The target is glutamine amidotransferase class-I from Oleiphilus messinensis.

Target sequence: MAVAPDALVLSGGNDINEYSLRDRTEFALLNWAQARQLPVLGICRGMQLMATWAGTTLISIAGHVDTRHELNFIGNQDGLVAGIPREVNSYHNHAVRDCPEGFYVLAESADAVIEAIAHRQLNWQACMWHPEREPAFNLVDINRIRKLFGITS

Starting nanobody, numbered sequentially along the chain: QVQLQESGGGVVGPGGSLRLACAFSGRTDDLLKEAWFRQTPGEERDFVAAIIVMTGRTSYGDFVEGRFTITRDNAKNTVNLQMNFLKPEDTADYYCAAAEGVVALDEMDYWGQGTQVTVSS

Backbone model:
């Protein structure tokens, strides 16, 4: 690769059962980003990849496809603003079973499905909703993503 | 295209130890996750342990409670399950499994034939 990127975004689809042929490459990119301490954002399948990379497992779930649900913000107060939308879109059939090692939970749905995580030491965050699919980009999501990548408004 | 062969099952008393091994052969370069499951007759398979081939990171089923350890020997292309402090409820057929992608627990691509572990007084 002749390019030296400053950040990584994993956004490879709605759910785990898409594009599985790319998973080894994306694991290698996560190893590369960790070694260089690059910021990483995982969206939906990207969150599932990051969690699996970290050693946890995925389970099948119901009631999270083509719907909207409320989020309970859980996060820690130390460096993360409570920048989680109250209600988000949902398009996934699988969930992270346990919070991956090295991460903490930012948000859960009302049925306790993990919907967002952040790494305790690295500038890595992931969410199961699609900020890019909201009718108007939510400023809360935009500000969280800008902070993650060190981008000032 | 991937063959999995378990070994190390047997009979042991309560509190004893066993070490299971799973040898992988064939086209193994694409494997991402390797795992152990167990099953008792009439029940669904239970997740025991998994290891991510590329990183060595591990996860365990809740019932393991620190008693089992999954490790990978890259030179022998094997995955091992060290089982300590065995209880009668650990009696089951133990299966190794592997996947080439990020998949849910019930979606593993390859399965071994199983090895019986019996914990009896």
């Amino acid at each position: 690769m002749a390019v030296a990127p400053d950040a990584l975004v994993l956004s490879g689809g709605n759910d785990i059962n898409e594009y599985s042929l790319r998973d080894r490459t994306e694991f290698a990119l996560l190893n590369w980003a960790q070694a260089r301490q690059l910021p990483v954002l995982g969206i939906c399948r990207g969150m599932q990849l990051m969690a699996t990379w970290a050693g946890t497992t995925l389970i099948s779930i119901a009631g999270h496809v083509d719907t909207r649900h409320e989020l309970n913000f859980i996060g820690n107060q130390d460096g993360l603003v409570a920048g989680i939308p109250r209600e988000v879109n949902s398009y996934h059939n699988h969930a992270v079973r346990d919070c991956p090692e090295g991460f903490y939970v930012l948000a859960e749905s009302a049925d306790a499905v993990i919907e967002a995580i952040a790494h305790r030491q690295l500038n890595w965050q992931a969410c199961m909703w699609h900020p890019e699919r909201e009718p108007a980009f939510n400023l809360v999501d935009i500000n969280r993503i800008r902070k993650l990548f060190g981008i000032t408004s | 295209q991937v063959q999995l062969q378990e070994s190390g099952g047997g009979v042991v008393g309560p509190g004893g130890s066993l070490r299971l091994a799973c040898a992988f052969s064939g086209r193994t370069d694409d494997l991402l996750k390797e795992a152990w499951f167990r099953q008792t007759p009439g029940e669904e398979r239970d997740f025991v342990a998994a290891i991510i081939v590329m990183t060595g990171r591990t996860s365990y089923g809740d019932f393991v409670e620190g008693r089992f350890t999954i490790t990978r020997d890259n030179a022998k292309n094997t995955v091992n399950l060290q089982m300590n402090f065995l209880k009668p409820e650990d009696t089951a057929d133990y299966y190794c499994a592997a996947a080439e992608g990020v998949v849910a627990l019930d979606e593993m691509d390859y399965w071994g034939q199983g090895t019986q572990v019996t914990v009896s007084s």

All structures and binding effects here are computational predictions, with no experimental measurements behind them.

Q: What does L32T do in the binder's CDR1?

A: It is expected to hurt badly. L32 rests against the target's helical R24 and F27, whereas the threonine variant finds no reliable binding position. A small polar side chain probably suits this patch poorly. The starting design remains the template.

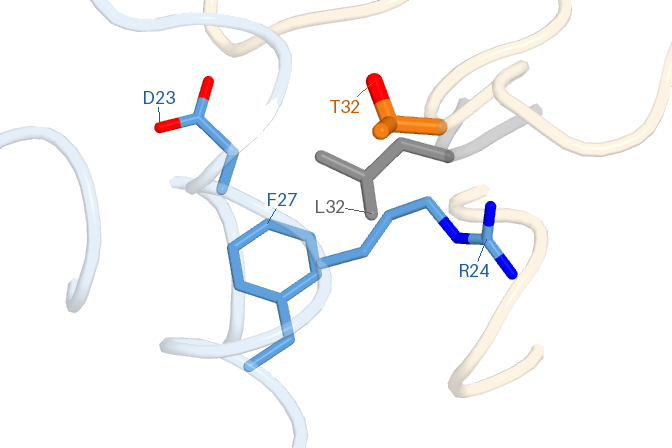
L32T near target D23, R24 and F27, with the old side chain gray, the new one orange and target residues blue. Throughout, dashed lines are the polar contacts of just the one model drawn; the description keeps to bonds found in a majority of the models.

Q: How do S59R in CDR2 and V103I in CDR3 fare together?

A: The pair is expected to hurt severely and is dropped. S59 hydrogen-bonds to the backbone of target G55, while V103 only grazes target I16 and L58. Both replacements add bulk, but without a dependable model of the complex, neither can be singled out.

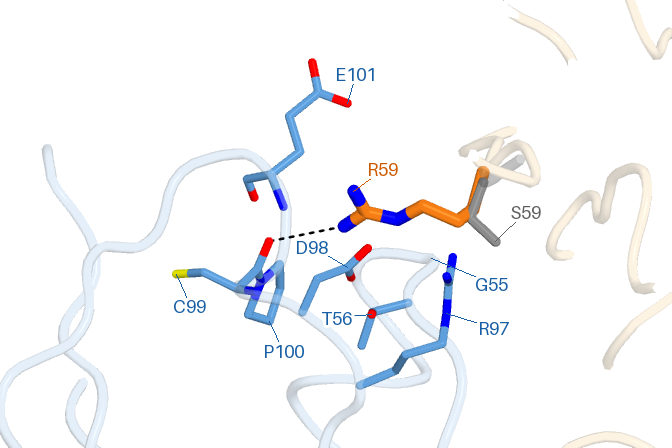
S59R near target G55, T56 and R97.

Q: What about I52V and R57K, both in CDR2?

A: These swaps are expected to help, and both enter the template. V52 keeps isoleucine's contact with target F27 but loses T52; K57 keeps arginine's contact with target A54 but loses W53. Binder L32 now reaches target D23, and K33 bonds to the target's T56 backbone, though D29 loses its backbone bond to R24. Smaller side chains may let the loops settle differently.

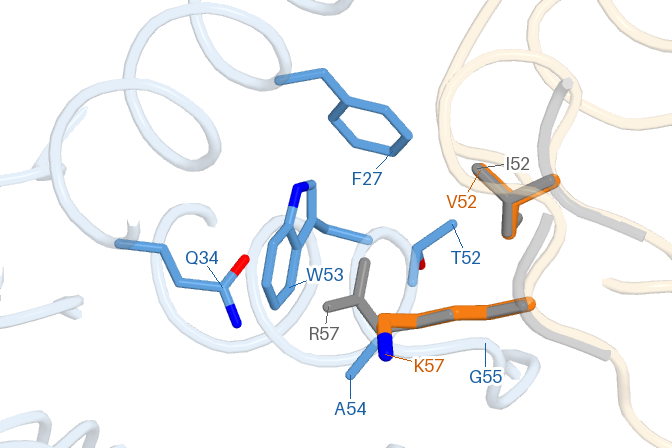
I52V and R57K near target F27, T52, W53 and A54.

Q: What happens with V103Y in CDR3?

A: Tyrosine is expected to hurt, so the template stands. Valine skims target L58, while the larger ring leans on target N17. That added contact does not explain the setback.

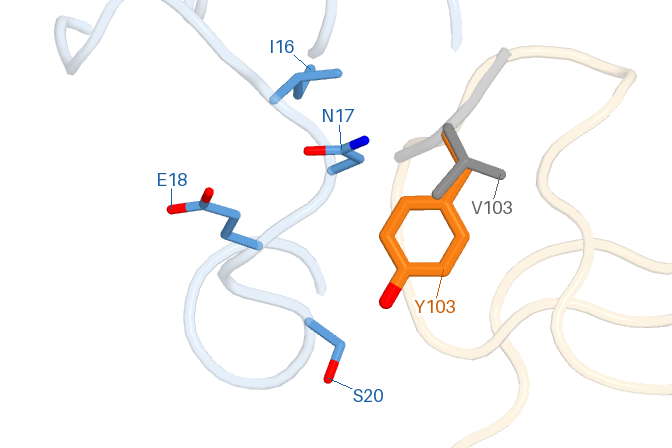
V103Y near target I16 and N17.

Q: And E100Q with A104L in CDR3?

A: Together they are expected to hurt and are discarded. Position 100 loses a faint touch on target S20. L104 adds target I16 and H94 to alanine's contacts with L58 and I59. However, binder L105 loses its backbone pairing with target L58, E107 its hydrogen bond to H94, and D62 its salt bridge to R97. Leucine may wedge the loop away from the target's strands.

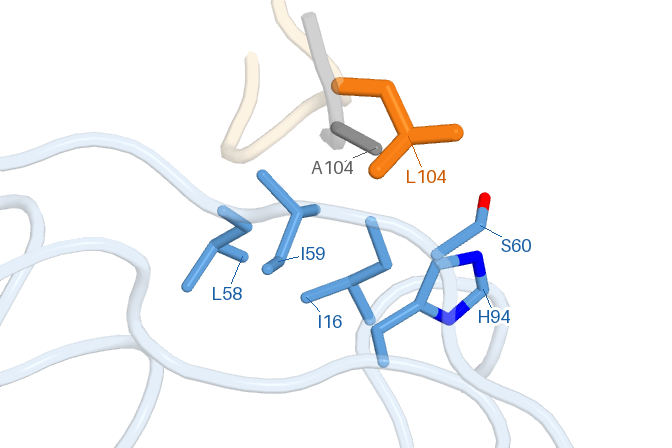
A104L near target I16, L58, I59 and H94.

Q: What comes of D30Q, L32A and K33L in CDR1, plus G101E in CDR3?

A: The combination is expected to hurt greatly, and it is set aside with no convincing bound arrangement. In the template, D30 forms a salt bridge with target R24, L32 covers D23, R24 and F27, K33 bonds to the T56 backbone, and G101 brushes S20 and D23. Removing charges and hydrophobic surface at once could be costly, but the individual effects are unresolved.

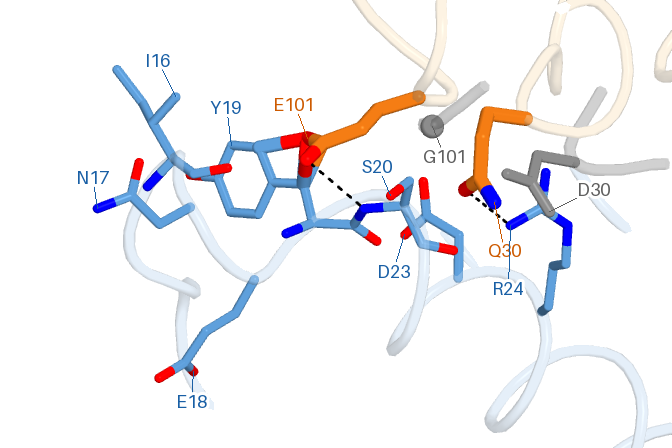
D30Q and G101E near target S20, D23 and R24.

Q: How does the binder respond to S59F in CDR2 with G101V in CDR3?

A: This variant is expected to hurt sharply and is not kept; it docks in no reliable way. Phenylalanine cannot make serine's hydrogen bond to target G55, and valine restricts a flexible glycine site beside target D23. Both variants enlarging position 59 fare poorly, suggesting limited room, though each carries a second swap.

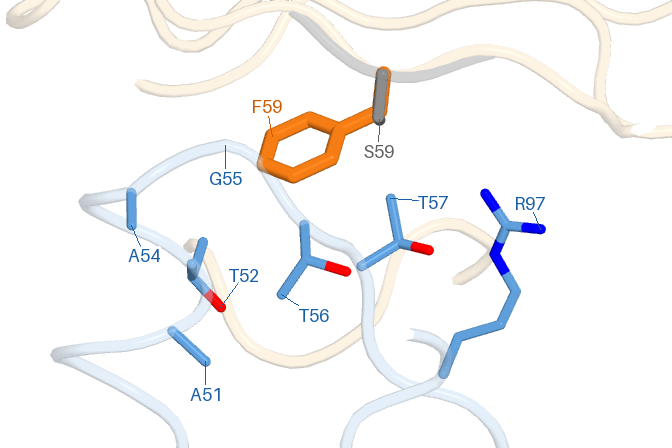
S59F near target G55, T56 and T57, with the variant laid onto the template's pose.

Q: What about L32V and K33Q in CDR1, with V103T and D109P in CDR3?

A: The set is expected to help and becomes the new template. V32 gives up target D23 but retains R24 and F27. Q33 lies against target T52, replacing lysine's bond to T56. T103 stays peripheral, and position 109 has no lasting contact either way. The backbones of binder D29 and L31 gain bonds to target R24, while D30 loses its salt bridge there.

No single swap earns the credit. Still, valine is tolerated where similarly shaped threonine was not, hinting that position 32 needs hydrophobic character.

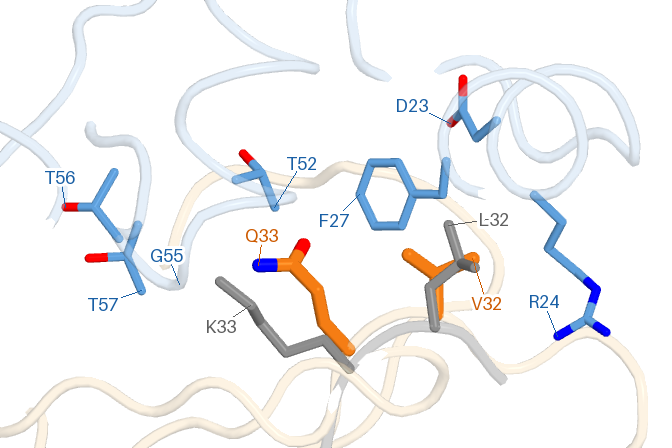
L32V and K33Q near target R24, F27, T52 and T56.

Q: What follows from K57R in CDR2, with T103V, D106S and P109D in CDR3?

A: These are expected to hurt, and none is retained. R57 regains target W53, V103 remains marginal, and D109 stays off the target. S106 loses aspartate's hydrogen bond to target S60. Binder L31 also loses its bond to target R24, and framework D62 approaches the like-charged target D98. Any of these polar changes could contribute.

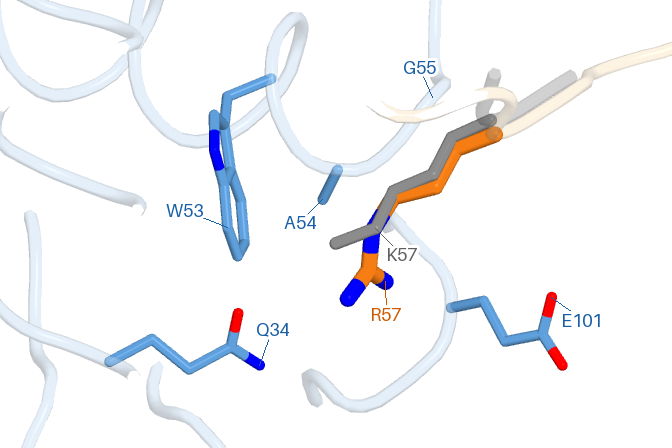
K57R near target W53, A54 and G55.

Q: What is the effect of V102E in CDR3?

A: The swap is expected to hurt, leaving the template unchanged. V102 nestles among target D23, F27, L49, T52 and L58, with its backbone bonded to D23. Glutamate gains a salt bridge to target R45 but loses F27 and the D23 bond. The ion pair probably cannot repay placing a charge in a largely hydrophobic pocket.

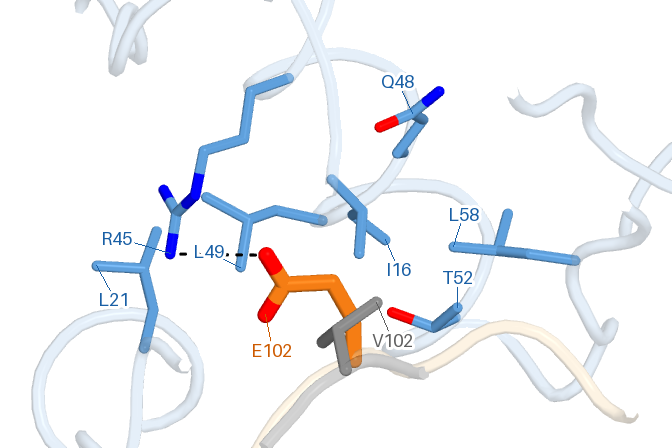
V102E near target R45, L49, T52 and L58.

Q: And G101E alone, next door in CDR3?

A: It is expected to help and joins the template. Glycine grazes target D23; glutamate grazes D23 and R45 without a salt bridge. The clearer gains are in CDR1, where D30 forms a salt bridge with target R22 and V32 reaches D23, although L31 loses its R24 bond. The benefit may be indirect, and the earlier combination containing G101E evidently masked this swap's potential.

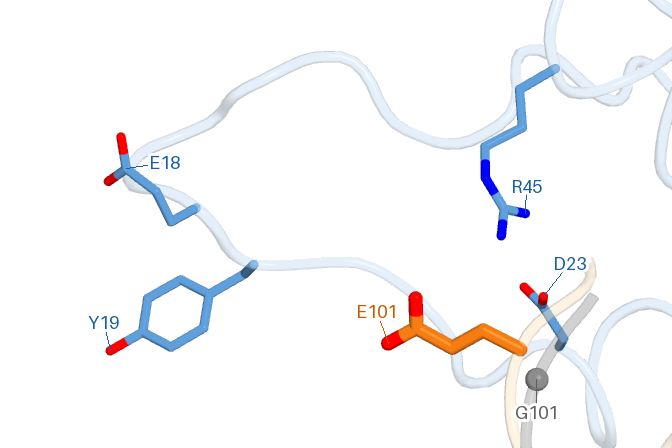
G101E near target D23 and R45.

Q: How does Q33Y fare in CDR1?

A: Tyrosine is expected to hurt a great deal, so glutamine stays. Both contact target T52, but binder D30 stops packing against target R22, and E101 comes close to the negative target D23. The rigid ring may displace neighboring loops, though the contacts only partly explain so large a loss.

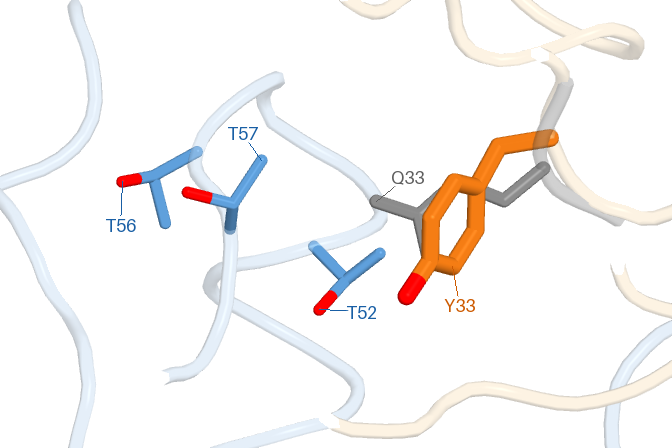
Q33Y near target T52, T56 and T57.

Q: What about K57R in CDR2, with E101G, T103V and A104P in CDR3?

A: The group is expected to hurt and is left out. R57 adds a hydrogen bond to the target's W53 backbone, V103 still skims L58, and P104 keeps alanine's partners. With glycine back at 101, the light touch on target R45 disappears, as do D30's salt bridge to R22 and V32's contact with D23. This mirrors the G101E result, so that reversal plausibly contributes.

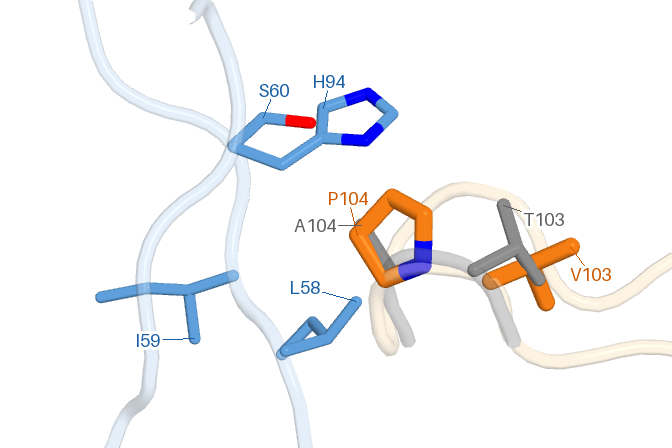
T103V and A104P near target L58, I59 and H94.

Q: What does A104V do by itself in CDR3?

A: Valine is expected to hurt heavily, and alanine is retained. Both contact target L58, I59 and H94, but binder D106 and E107 lose their hydrogen bonds to target S60 and H94. As with leucine, extra bulk seems to disturb the loop's fit along the strands.

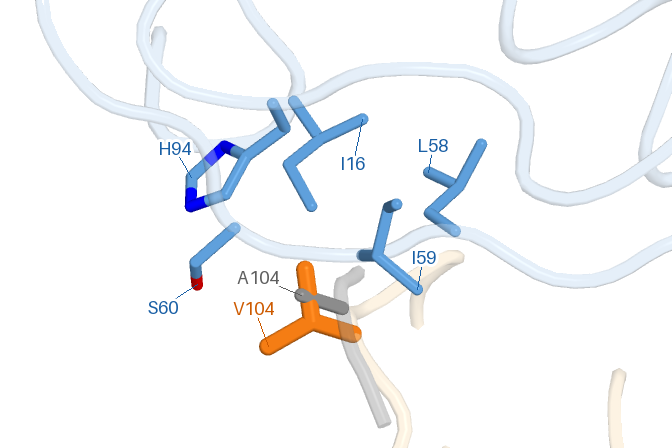
A104V near target L58, I59, S60 and H94.

Q: And K57E in CDR2 with E107L in CDR3?

A: This pair is expected to hurt profoundly, yields no trustworthy complex and is dropped. K57 lies against target A54 and G55, while E107 hydrogen-bonds to target S60 and H94. Leucine cannot supply those bonds, and the charge reversal at 57 may add to the damage.

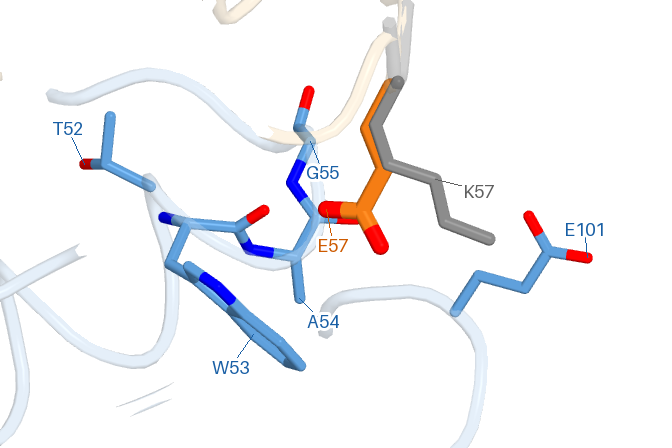
K57E near target W53, A54, G55 and E101, with the variant laid onto the template's pose.

The best design carries L32V, K33Q, I52V, R57K, G101E, V103T and D109P, and is predicted to bind far better than the start: QVQLQESGGGVVGPGGSLRLACAFSGRTDDLVQEAWFRQTPGEERDFVAAIVVMTGKTSYGDFVEGRFTITRDNAKNTVNLQMNFLKPEDTADYYCAAAEEVTALDEMPYWGQGTQVTVSS

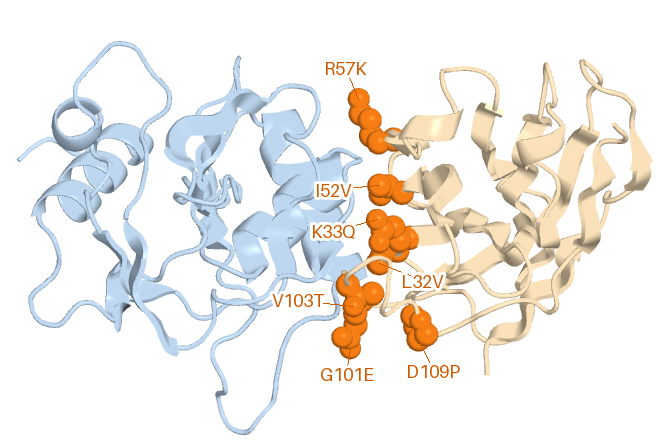
The whole final complex, with the target pale blue, the binder pale orange and side chains that differ from the start as orange spheres.

Q: What does this target want from a binder?

A: The predictions favor hydrophobic side chains against its helices: binder V32, V52 and M54 around target F27, and V102 in the pocket by target L49, T52 and L58. Along the target's strands, they favor a small alanine at 104, backbone pairing from L105, and hydrogen-bond acceptors at 106 and 107 for target S60 and H94. Acidic binder D30 and D62 complement target R22, R24 and R97, and glutamate is preferred to glycine at 101.

They disfavor threonine at binder position 32, charge at 102, tyrosine at 33 or 103, added bulk at 104 and, less certainly, large residues at 59. In these models, an extra contact seldom pays when it disrupts the bonds around it.